# Designing a nanobody against Protein sin3b

The target is Protein sin3b from Aspergillus.

Target sequence: MSSSEPGRSSQKGSGNDGSMGIMDAASFVNKVKDRFAERPELFNEFLLILQAYQRESRPLRKVYEQVEDLFGGEPDLMKDFKKFLPETTAYGR

Starting nanobody, numbered sequentially from its first residue: QVQLVETGGGLVQPGGSLRLSCTASGFPVSKYAMTWYRQAPGKQRELVAVIYRSGNDMNYTDSVRGRFTISRDNTKNMVYLQMNSLKPEDTAVYYCNVISSSSWGQGTQVTVSS

Modelled complex:
């Protein structure tokens, strides 16, 4: 019966449902591009990570780790990126 | 003092192979994502390959996928780029870097020409 705990919070809207200021994927990508404006190679690497995920159906855990390596000095970008991840990004799924 | 030194470039015929080396000093390559870039005359520097901290995760730009392999030797503090099936469009100066660095070495010239 401990499994009935509401420890798993209900899903919060991802994508367009967010109660925080709405940020679609294009706006987030532009935010990343602007943050890396003086180092466009980092923005291109971000795009490469996403393209490889879509093309090769890579596990989301790897995408998360790769983006974390890229955004290591940019915690606000990492927080925003997590909002676009499905709930299943928790370990075990 | 942080340094990255690229070596191994040269002149090679189409279809040939080269192995580039990047010697790092002042920091351990094992703790960072390491990257190869290239710049052809008159073009912007473009991403070629990345090896992430895990060492088993790599990404490649489409034009080199299947032909180039990035790798790392943490005991020698080196990063490598094995380039096979080289084409004239691979002609460029190749640079090694770490994701967070804005400093670039001199690079190593690769020329693919018959």
């Amino acid at each position: 019966m401990s499994s009935s705990e509401p420890g798993r919070s209900s899903q919060k809207g991802s994508g367009n449902d967010g109660s925080m200021g709405i940020m679609d994927a294009a706006s987030f990508v532009n935010k990343v591009k602007d943050r890396f404006a003086e180092r466009p190679e980092l923005f291109n690497e971000f795009l490469l990570i996403l393209q490889a995920y879509q093309r090769e159906s890579r596990p989301l855990r790897k995408v998360y780790e790769q983006v974390e390596d890229l955004f290591g000095g940019e915690p606000d970008l990492m927080k925003d990126f997590k909002k676009f991840l499905p709930e299943t990004t928790a370990y075990g799924r | 003092q942080v340094q990255l030194v690229e070596t191994g470039g040269g002149l090679v015929q189409p279809g040939g192979s080269l192995r580039l080396s990047c010697t790092a000093s002042g920091f351990p390559v094992s703790k960072y994502a390491m990257t190869w870039y290239r710049q052809a005359p008159g073009k912007q520097r473009e991403l070629v390959a990345v090896i992430y901290r895990s060492g088993n995760d790599m990404n490649y730009t489409d034009s080199v996928r299947g032909r180039f392999t990035i790798s790392r030797d943490n005991t020698k503090n080196m990063v490598y780029l094995q380039m096979n099936s080289l084409k004239p469009e691979d002609t460029a100066v190749y640079y090694c870097n770490v994701i967070s660095s804005s400093s670039w070495g001199q690079g190593t010239q690769v020329t693919v020409s018959s």

Everything said below about structure or binding was computed by a model; none of it was measured in a laboratory.

## The tip of CDR2 and residue 99 of CDR3

Step 1 combined two replacements in the starting nanobody, D57P in CDR2 and I99A in CDR3. The binder's D57 formed a salt bridge with the target's K62 but also sat near the like-charged E65. The binder's I99 rested against the target's E45 and L70. The double variant ranked lower in the prediction, so the starting design remained the baseline. Neither new side chain was placed reliably, so no new contacts can be described. Alanine probably offered L70 too little nonpolar surface; the share owed to D57P is open.

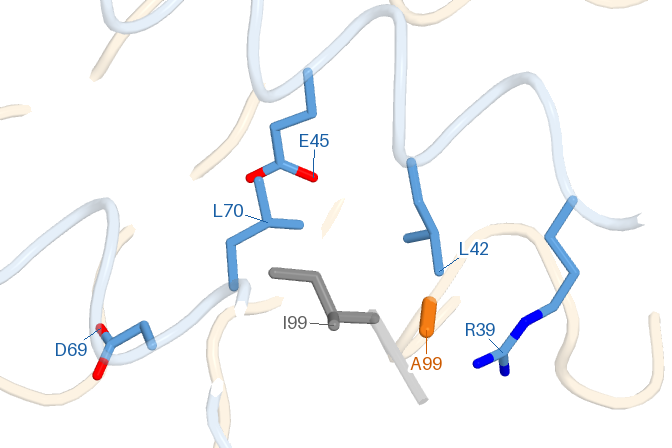
Close-up of I99A laid onto the earlier pose, with the old side chain gray, the new one orange and the target's R39, L42, E45, D69 and L70 blue. Only one of the repeated predictions is pictured each time, with dashes for its possible hydrogen bonds; some don't hold up in repeat predictions, and the text doesn't count them.

Step 2 made the neighboring replacements Y52R and R53N in CDR2. The binder's Y52 hydrogen-bonded to the target's E45 and lay against I49, Q66 and D69. Its neighbor R53 held the target's D69 with a salt bridge and a backbone hydrogen bond. The modelled interaction got weaker, and the baseline did not change. The variant's pose was too uncertain to show what replaced those contacts. A plausible reason is that uncharged N53 could not restore the salt bridge to D69, though Y52R may have contributed as well.

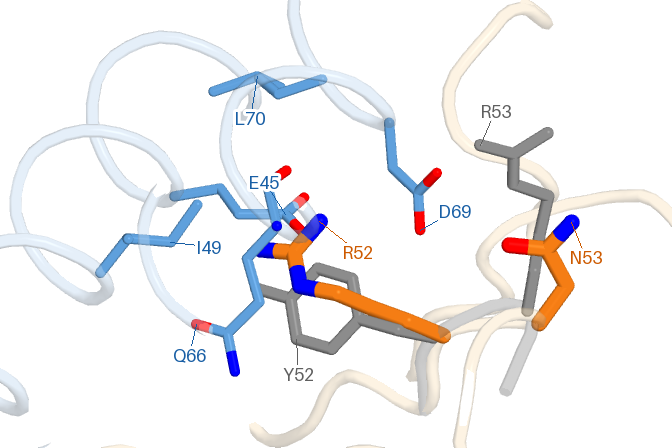
Close-up of Y52R and R53N laid onto the earlier pose, with the target's E45, I49, Q66, D69 and L70.

Step 3 joined Y52R to I99A. In the baseline, Y52 bonded to the target's E45 and covered I49, Q66 and D69, while I99 sat against E45 and L70. Predicted affinity fell, and the starting design was kept again. The model offered no trustworthy position for R52 or A99. Together the replacements removed an aromatic ring and most of an aliphatic side chain, which may have left the target's I49 and L70 poorly covered. Neither change was tested alone.

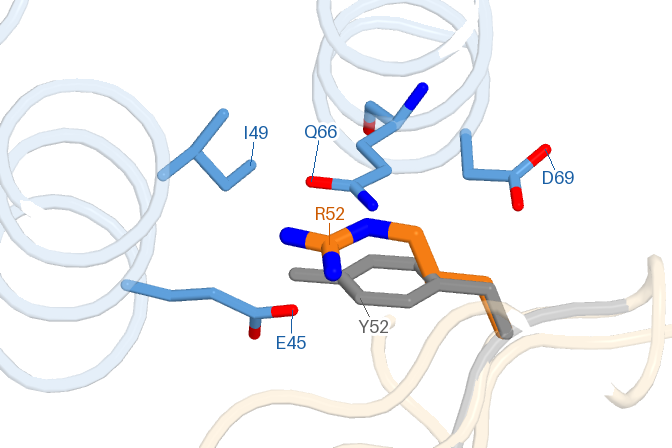
Close-up of Y52R laid onto the earlier pose, with the target's E45, I49, Q66 and D69.

## Residues 33, 50, 57 and 101

Step 4 introduced V50I in CDR2 and S101G in CDR3. The binder's V50 leaned on the target's E45, and S101 made only slight contact with the target's R39. This variant ranked higher in the prediction and became the new baseline, carrying both replacements. I50 still leaned on E45, while G101 now made a backbone hydrogen bond to R39. Isoleucine's slightly larger nonpolar side chain may have suited the spot better, but the pair shares the credit.

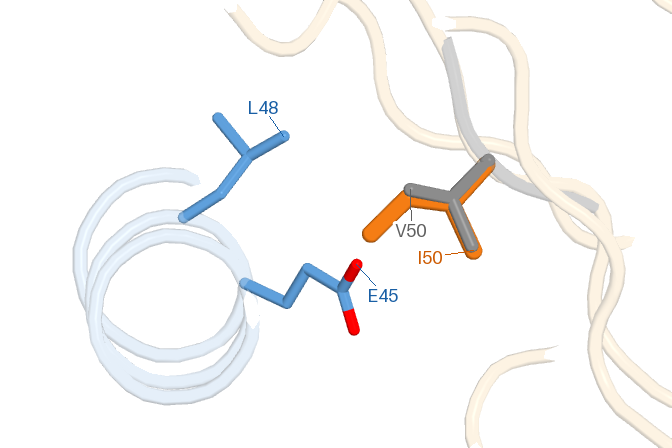
Close-up of V50I, with the old binder laid onto the new pose and the target's E45 and L48 shown.

Step 5 combined A33G in CDR1 with D57T in CDR2. The binder's A33 touched the target's D69; D57 lay against K62 and Q66 and hydrogen-bonded to Q66. The modelled interaction got stronger, so both replacements joined the baseline. G33 and T57 kept only light contact, with D69 and Q66 respectively, but the whole pose shifted. The binder's Y37 exchanged a hydrogen bond to E45 for bonds to R39 and E41, L47 moved from E45 to E41, and M58 lost its backbone bond to R58. Neutral threonine may have eased the crowding of like charges near E65. D57P had also removed that charge, but in company with I99A.

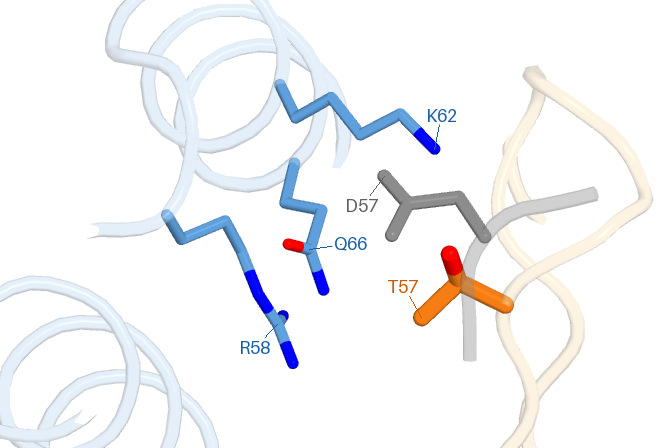
Close-up of D57T, with the target's R58, K62 and Q66.

Step 6 tried G33K and I50W. In the baseline, G33 lightly touched the target's D69, and I50 rested on E45. Predicted affinity fell sharply, and the baseline stood. No reliable contacts emerged for either new residue. Lysine's positive charge should have suited acidic D69, so the added size of both side chains is the likelier problem, although the two were not separated.

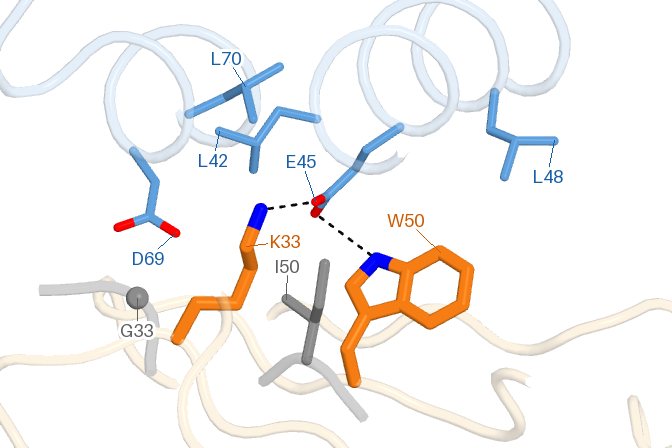
Close-up of G33K and I50W, with the target's L42, E45, L48, D69 and L70.

## The CDR2 residues facing D69

Step 7 replaced two CDR2 residues, Y52G and S54N. The binder's Y52 hydrogen-bonded to the target's E45 and covered E45, I49, Q66 and D69, whereas S54 only grazed E65. The variant ranked lower, leaving the baseline in place. After a shift in pose, G52 kept just a slight touch on D69. The backbones of N54, R53 and N56 all hydrogen-bonded to D69, and R53 reached G72, but R53 lost its salt bridge with D69 and I99 lost its contact there. The new backbone bonds apparently did not make up for the missing tyrosine side chain and the lost salt bridge.

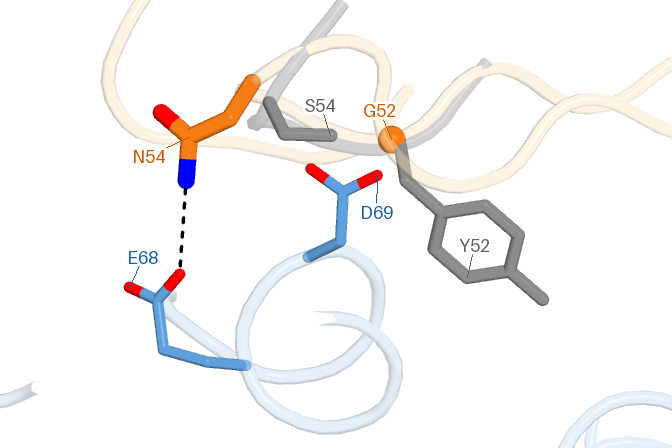
Close-up of Y52G and S54N, with the old binder laid onto the new pose and the target's E68 and D69 shown.

Step 8 turned to G33T in CDR1 and I99L in CDR3. The binder's G33 had slight contact with the target's D69, and I99 lay against D69 and L70. The modelled interaction became much weaker, and neither replacement was retained. The new side chains had no dependable placement. Leucine and isoleucine are both nonpolar and similar in size, so the bulk that threonine added beside D69 is a reasonable suspect, but this step alone could not confirm it.

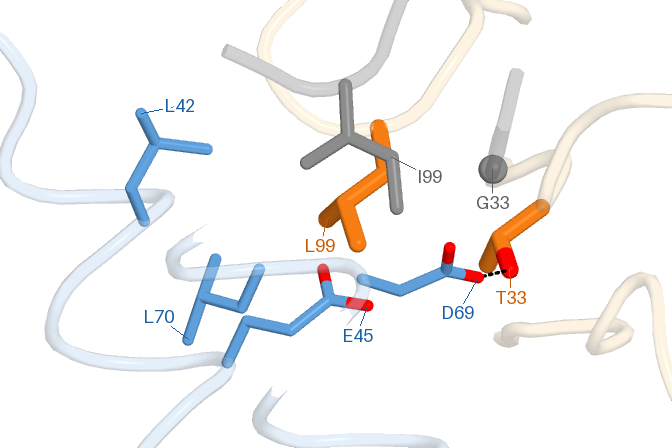
Close-up of G33T and I99L, with the target's L42, E45, D69 and L70.

Step 9 paired Y52R with R53G. The binder's Y52 bonded to the target's E45 and covered I49, Q66 and D69. R53 made salt bridges with the target's E68 and D69, plus a backbone hydrogen bond to D69. The variant ranked far lower, and the baseline was unchanged. Its contacts could not be resolved. Glycine has no charged side chain to pair with E68 and D69, which probably hurt, while the effect of R52 remained tangled with it.

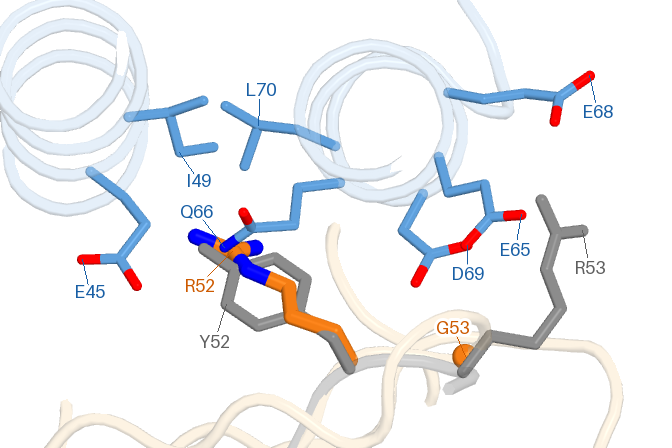
Close-up of Y52R and R53G laid onto the earlier pose, with the target's E45, I49, E65, Q66, E68, D69 and L70.

## The CDR3 loop and its neighbor, residue 50

Step 10 placed I99N beside S100W. The binder's I99 lay against the target's D69 and L70, and S100 lightly touched R39, L42 and L70. Predicted affinity dropped by a large margin, so the baseline stayed as it was. Neither N99 nor W100 settled into a believable position. Polar asparagine was probably a poor partner for L70, and tryptophan's bulk may have added to the trouble.

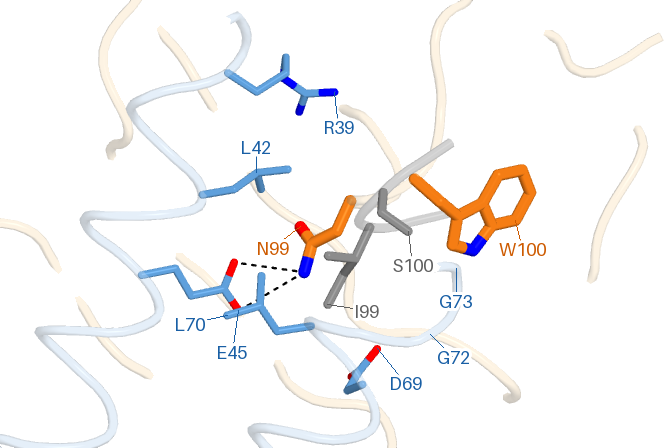
Close-up of I99N and S100W, with the target's R39, L42, E45, D69, L70, G72 and G73.

Step 11 used I99L and S100A. As before, the binder's I99 met the target's D69 and L70, while S100 brushed R39, L42 and L70. The variant ranked higher, and both replacements entered the baseline. L99 and A100 touched the same target residues as their predecessors, so the contacts do not explain the gain. Alanine's lack of a polar hydroxyl near L42 and L70 may have helped. Leucine at 99 was evidently tolerated here, which deepens the suspicion about G33T in step 8.

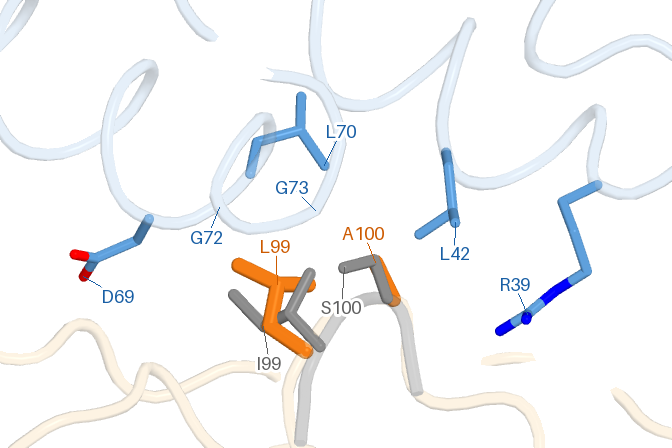
Close-up of I99L and S100A, with the target's R39, L42, D69, L70, G72 and G73.

Step 12 made two polar replacements, I50N and L99S. The binder's I50 rested on the target's E45, and L99 on D69 and L70. The modelled interaction weakened greatly, and the baseline held. No new contacts could be assigned with confidence. Losing nonpolar surface at both positions is a likely cause, with the two shares unknown.

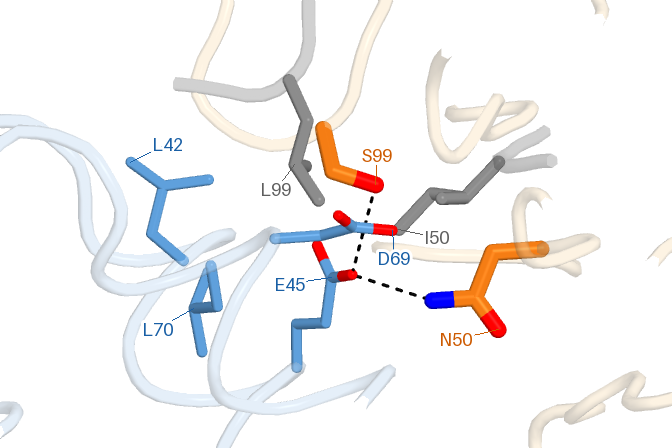
Close-up of I50N and L99S, with the target's L42, E45, D69 and L70.

Step 13 changed CDR2 twice, with I50F and Y52R. The binder's I50 leaned on the target's E45; Y52 hydrogen-bonded to E45 and covered I49, Q66 and D69. The variant ranked far lower, so neither replacement was adopted. The model could not place F50 or R52 reliably. Moving the aromatic ring from 52 to 50 probably did not preserve what Y52 provided, and F50 may also have been too large.

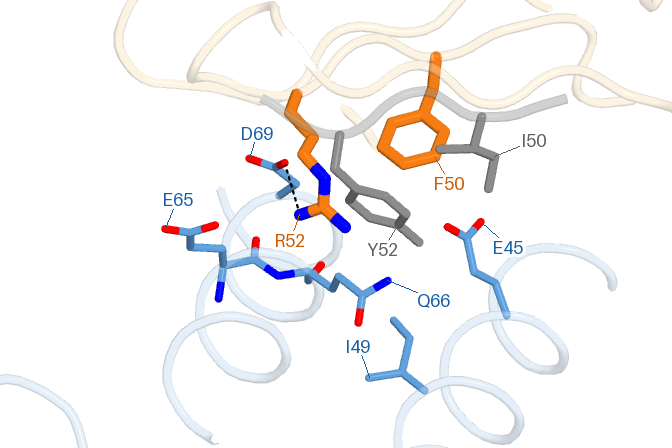
Close-up of I50F and Y52R, with the target's E45, I49, E65, Q66 and D69.

## CDR3 beside R39, with CDR2 alongside

Step 14 applied L99I and G101S, restoring the starting residues at both positions. The binder's L99 lay against the target's D69 and L70, and the backbone of G101 hydrogen-bonded to R39. Predicted affinity fell, and the baseline kept L99 and G101. Yet I99 met the same two target residues, and S101 still made the backbone bond to R39. The listed contacts therefore do not explain the loss.

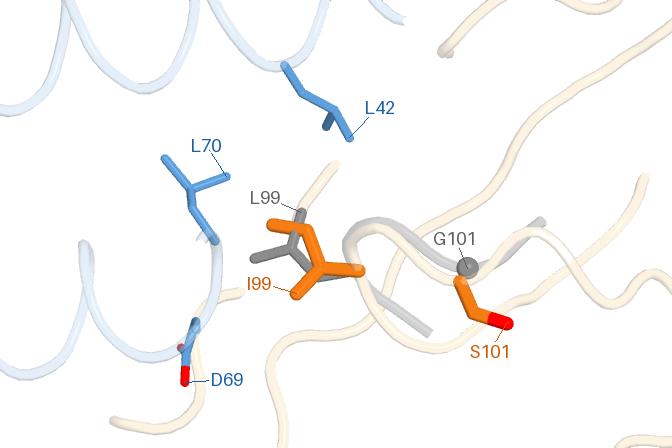
Close-up of L99I and G101S, with the target's L42, D69 and L70.

Step 15 brought in N56Q and A100D. The binder's N56 had no steady contact with the target, and A100 lightly touched R39, L42 and L70. The variant ranked far lower, and the baseline did not move. Q56 also found no steady contact. The side chain of D100 hydrogen-bonded to the backbone of the target's G73, while Y52 lost its contact with I49. Placing a charge near nonpolar L42 and L70 may have cost more than the new bond returned.

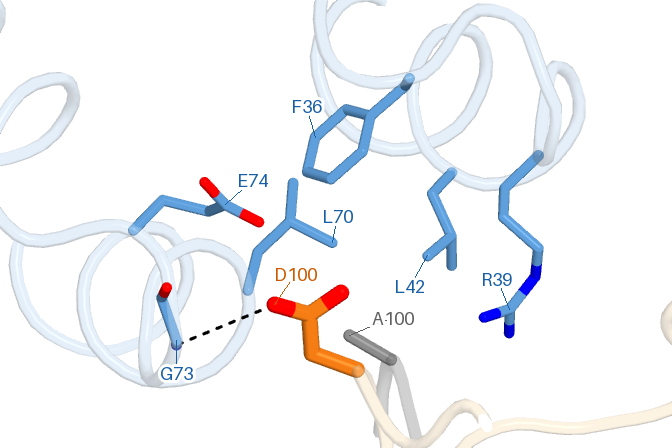
Close-up of A100D, with the target's F36, R39, L42, L70, G73 and E74.

Step 16 combined I50N with G101S. The binder's I50 rested on the target's E45, and G101 made its backbone hydrogen bond to R39. The modelled interaction became much weaker, and the baseline was retained. Neither new residue had a dependable pose. Asparagine's lack of isoleucine's nonpolar surface is a likely contributor, but G101S was present too.

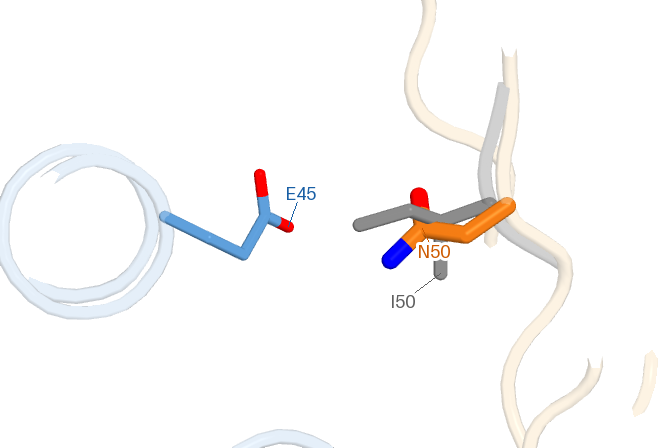
Close-up of I50N laid onto the earlier pose, with the target's E45.

## The final complex

The best design overall was the baseline set in step 11, which carried A33G, V50I, D57T, I99L, S100A and S101G. It ranked far higher than the starting nanobody, and the model was moderately confident in its interface.

Final sequence: QVQLVETGGGLVQPGGSLRLSCTASGFPVSKYGMTWYRQAPGKQRELVAIIYRSGNTMNYTDSVRGRFTISRDNTKNMVYLQMNSLKPEDTAVYYCNVLAGSSWGQGTQVTVSS

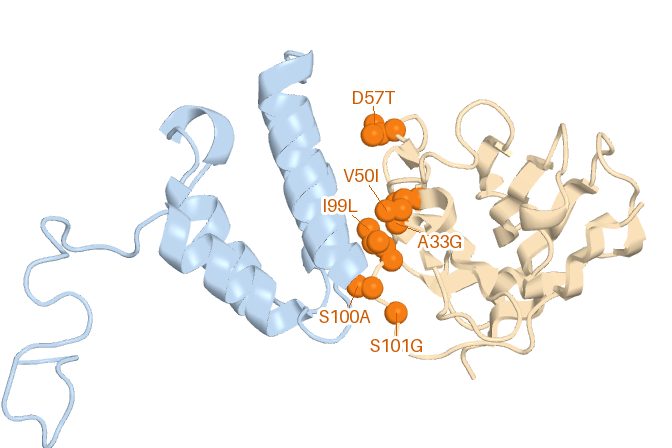
The whole final complex, with the target pale blue, the binder pale orange and the side chains that differ from the start as orange spheres.

## What this target wants from a binder

The predictions favor a binder that pairs charge and hydrogen bonds with the target's acidic residues while keeping compact nonpolar side chains nearby. In CDR2, they favor tyrosine at 52, which bonds to E45 and covers I49, and arginine at 53, which pairs with E68 and D69. Every variant that lost either residue ranked lower, though each also carried a second replacement.

At 50, a medium-sized aliphatic residue looks best: isoleucine was in the favored pair, while asparagine, phenylalanine and tryptophan all appeared in much weaker ones. At 99, the predictions favor a nonpolar side chain against L70, with leucine in the final design. Alanine, serine and asparagine are best avoided there. Position 100 seems to want something small and uncharged, and glycine at 101 is favored, although the contacts do not show why.

Glycine at 33 and threonine at 57 arrived together, so their separate values are unknown. Larger residues at 33 look risky, and so does proline at 57, with less certainty. On the framework, Y37 and L47 support the interface through E41, and Y37 also bonds to R39; neither was varied, so the predictions favor leaving them alone.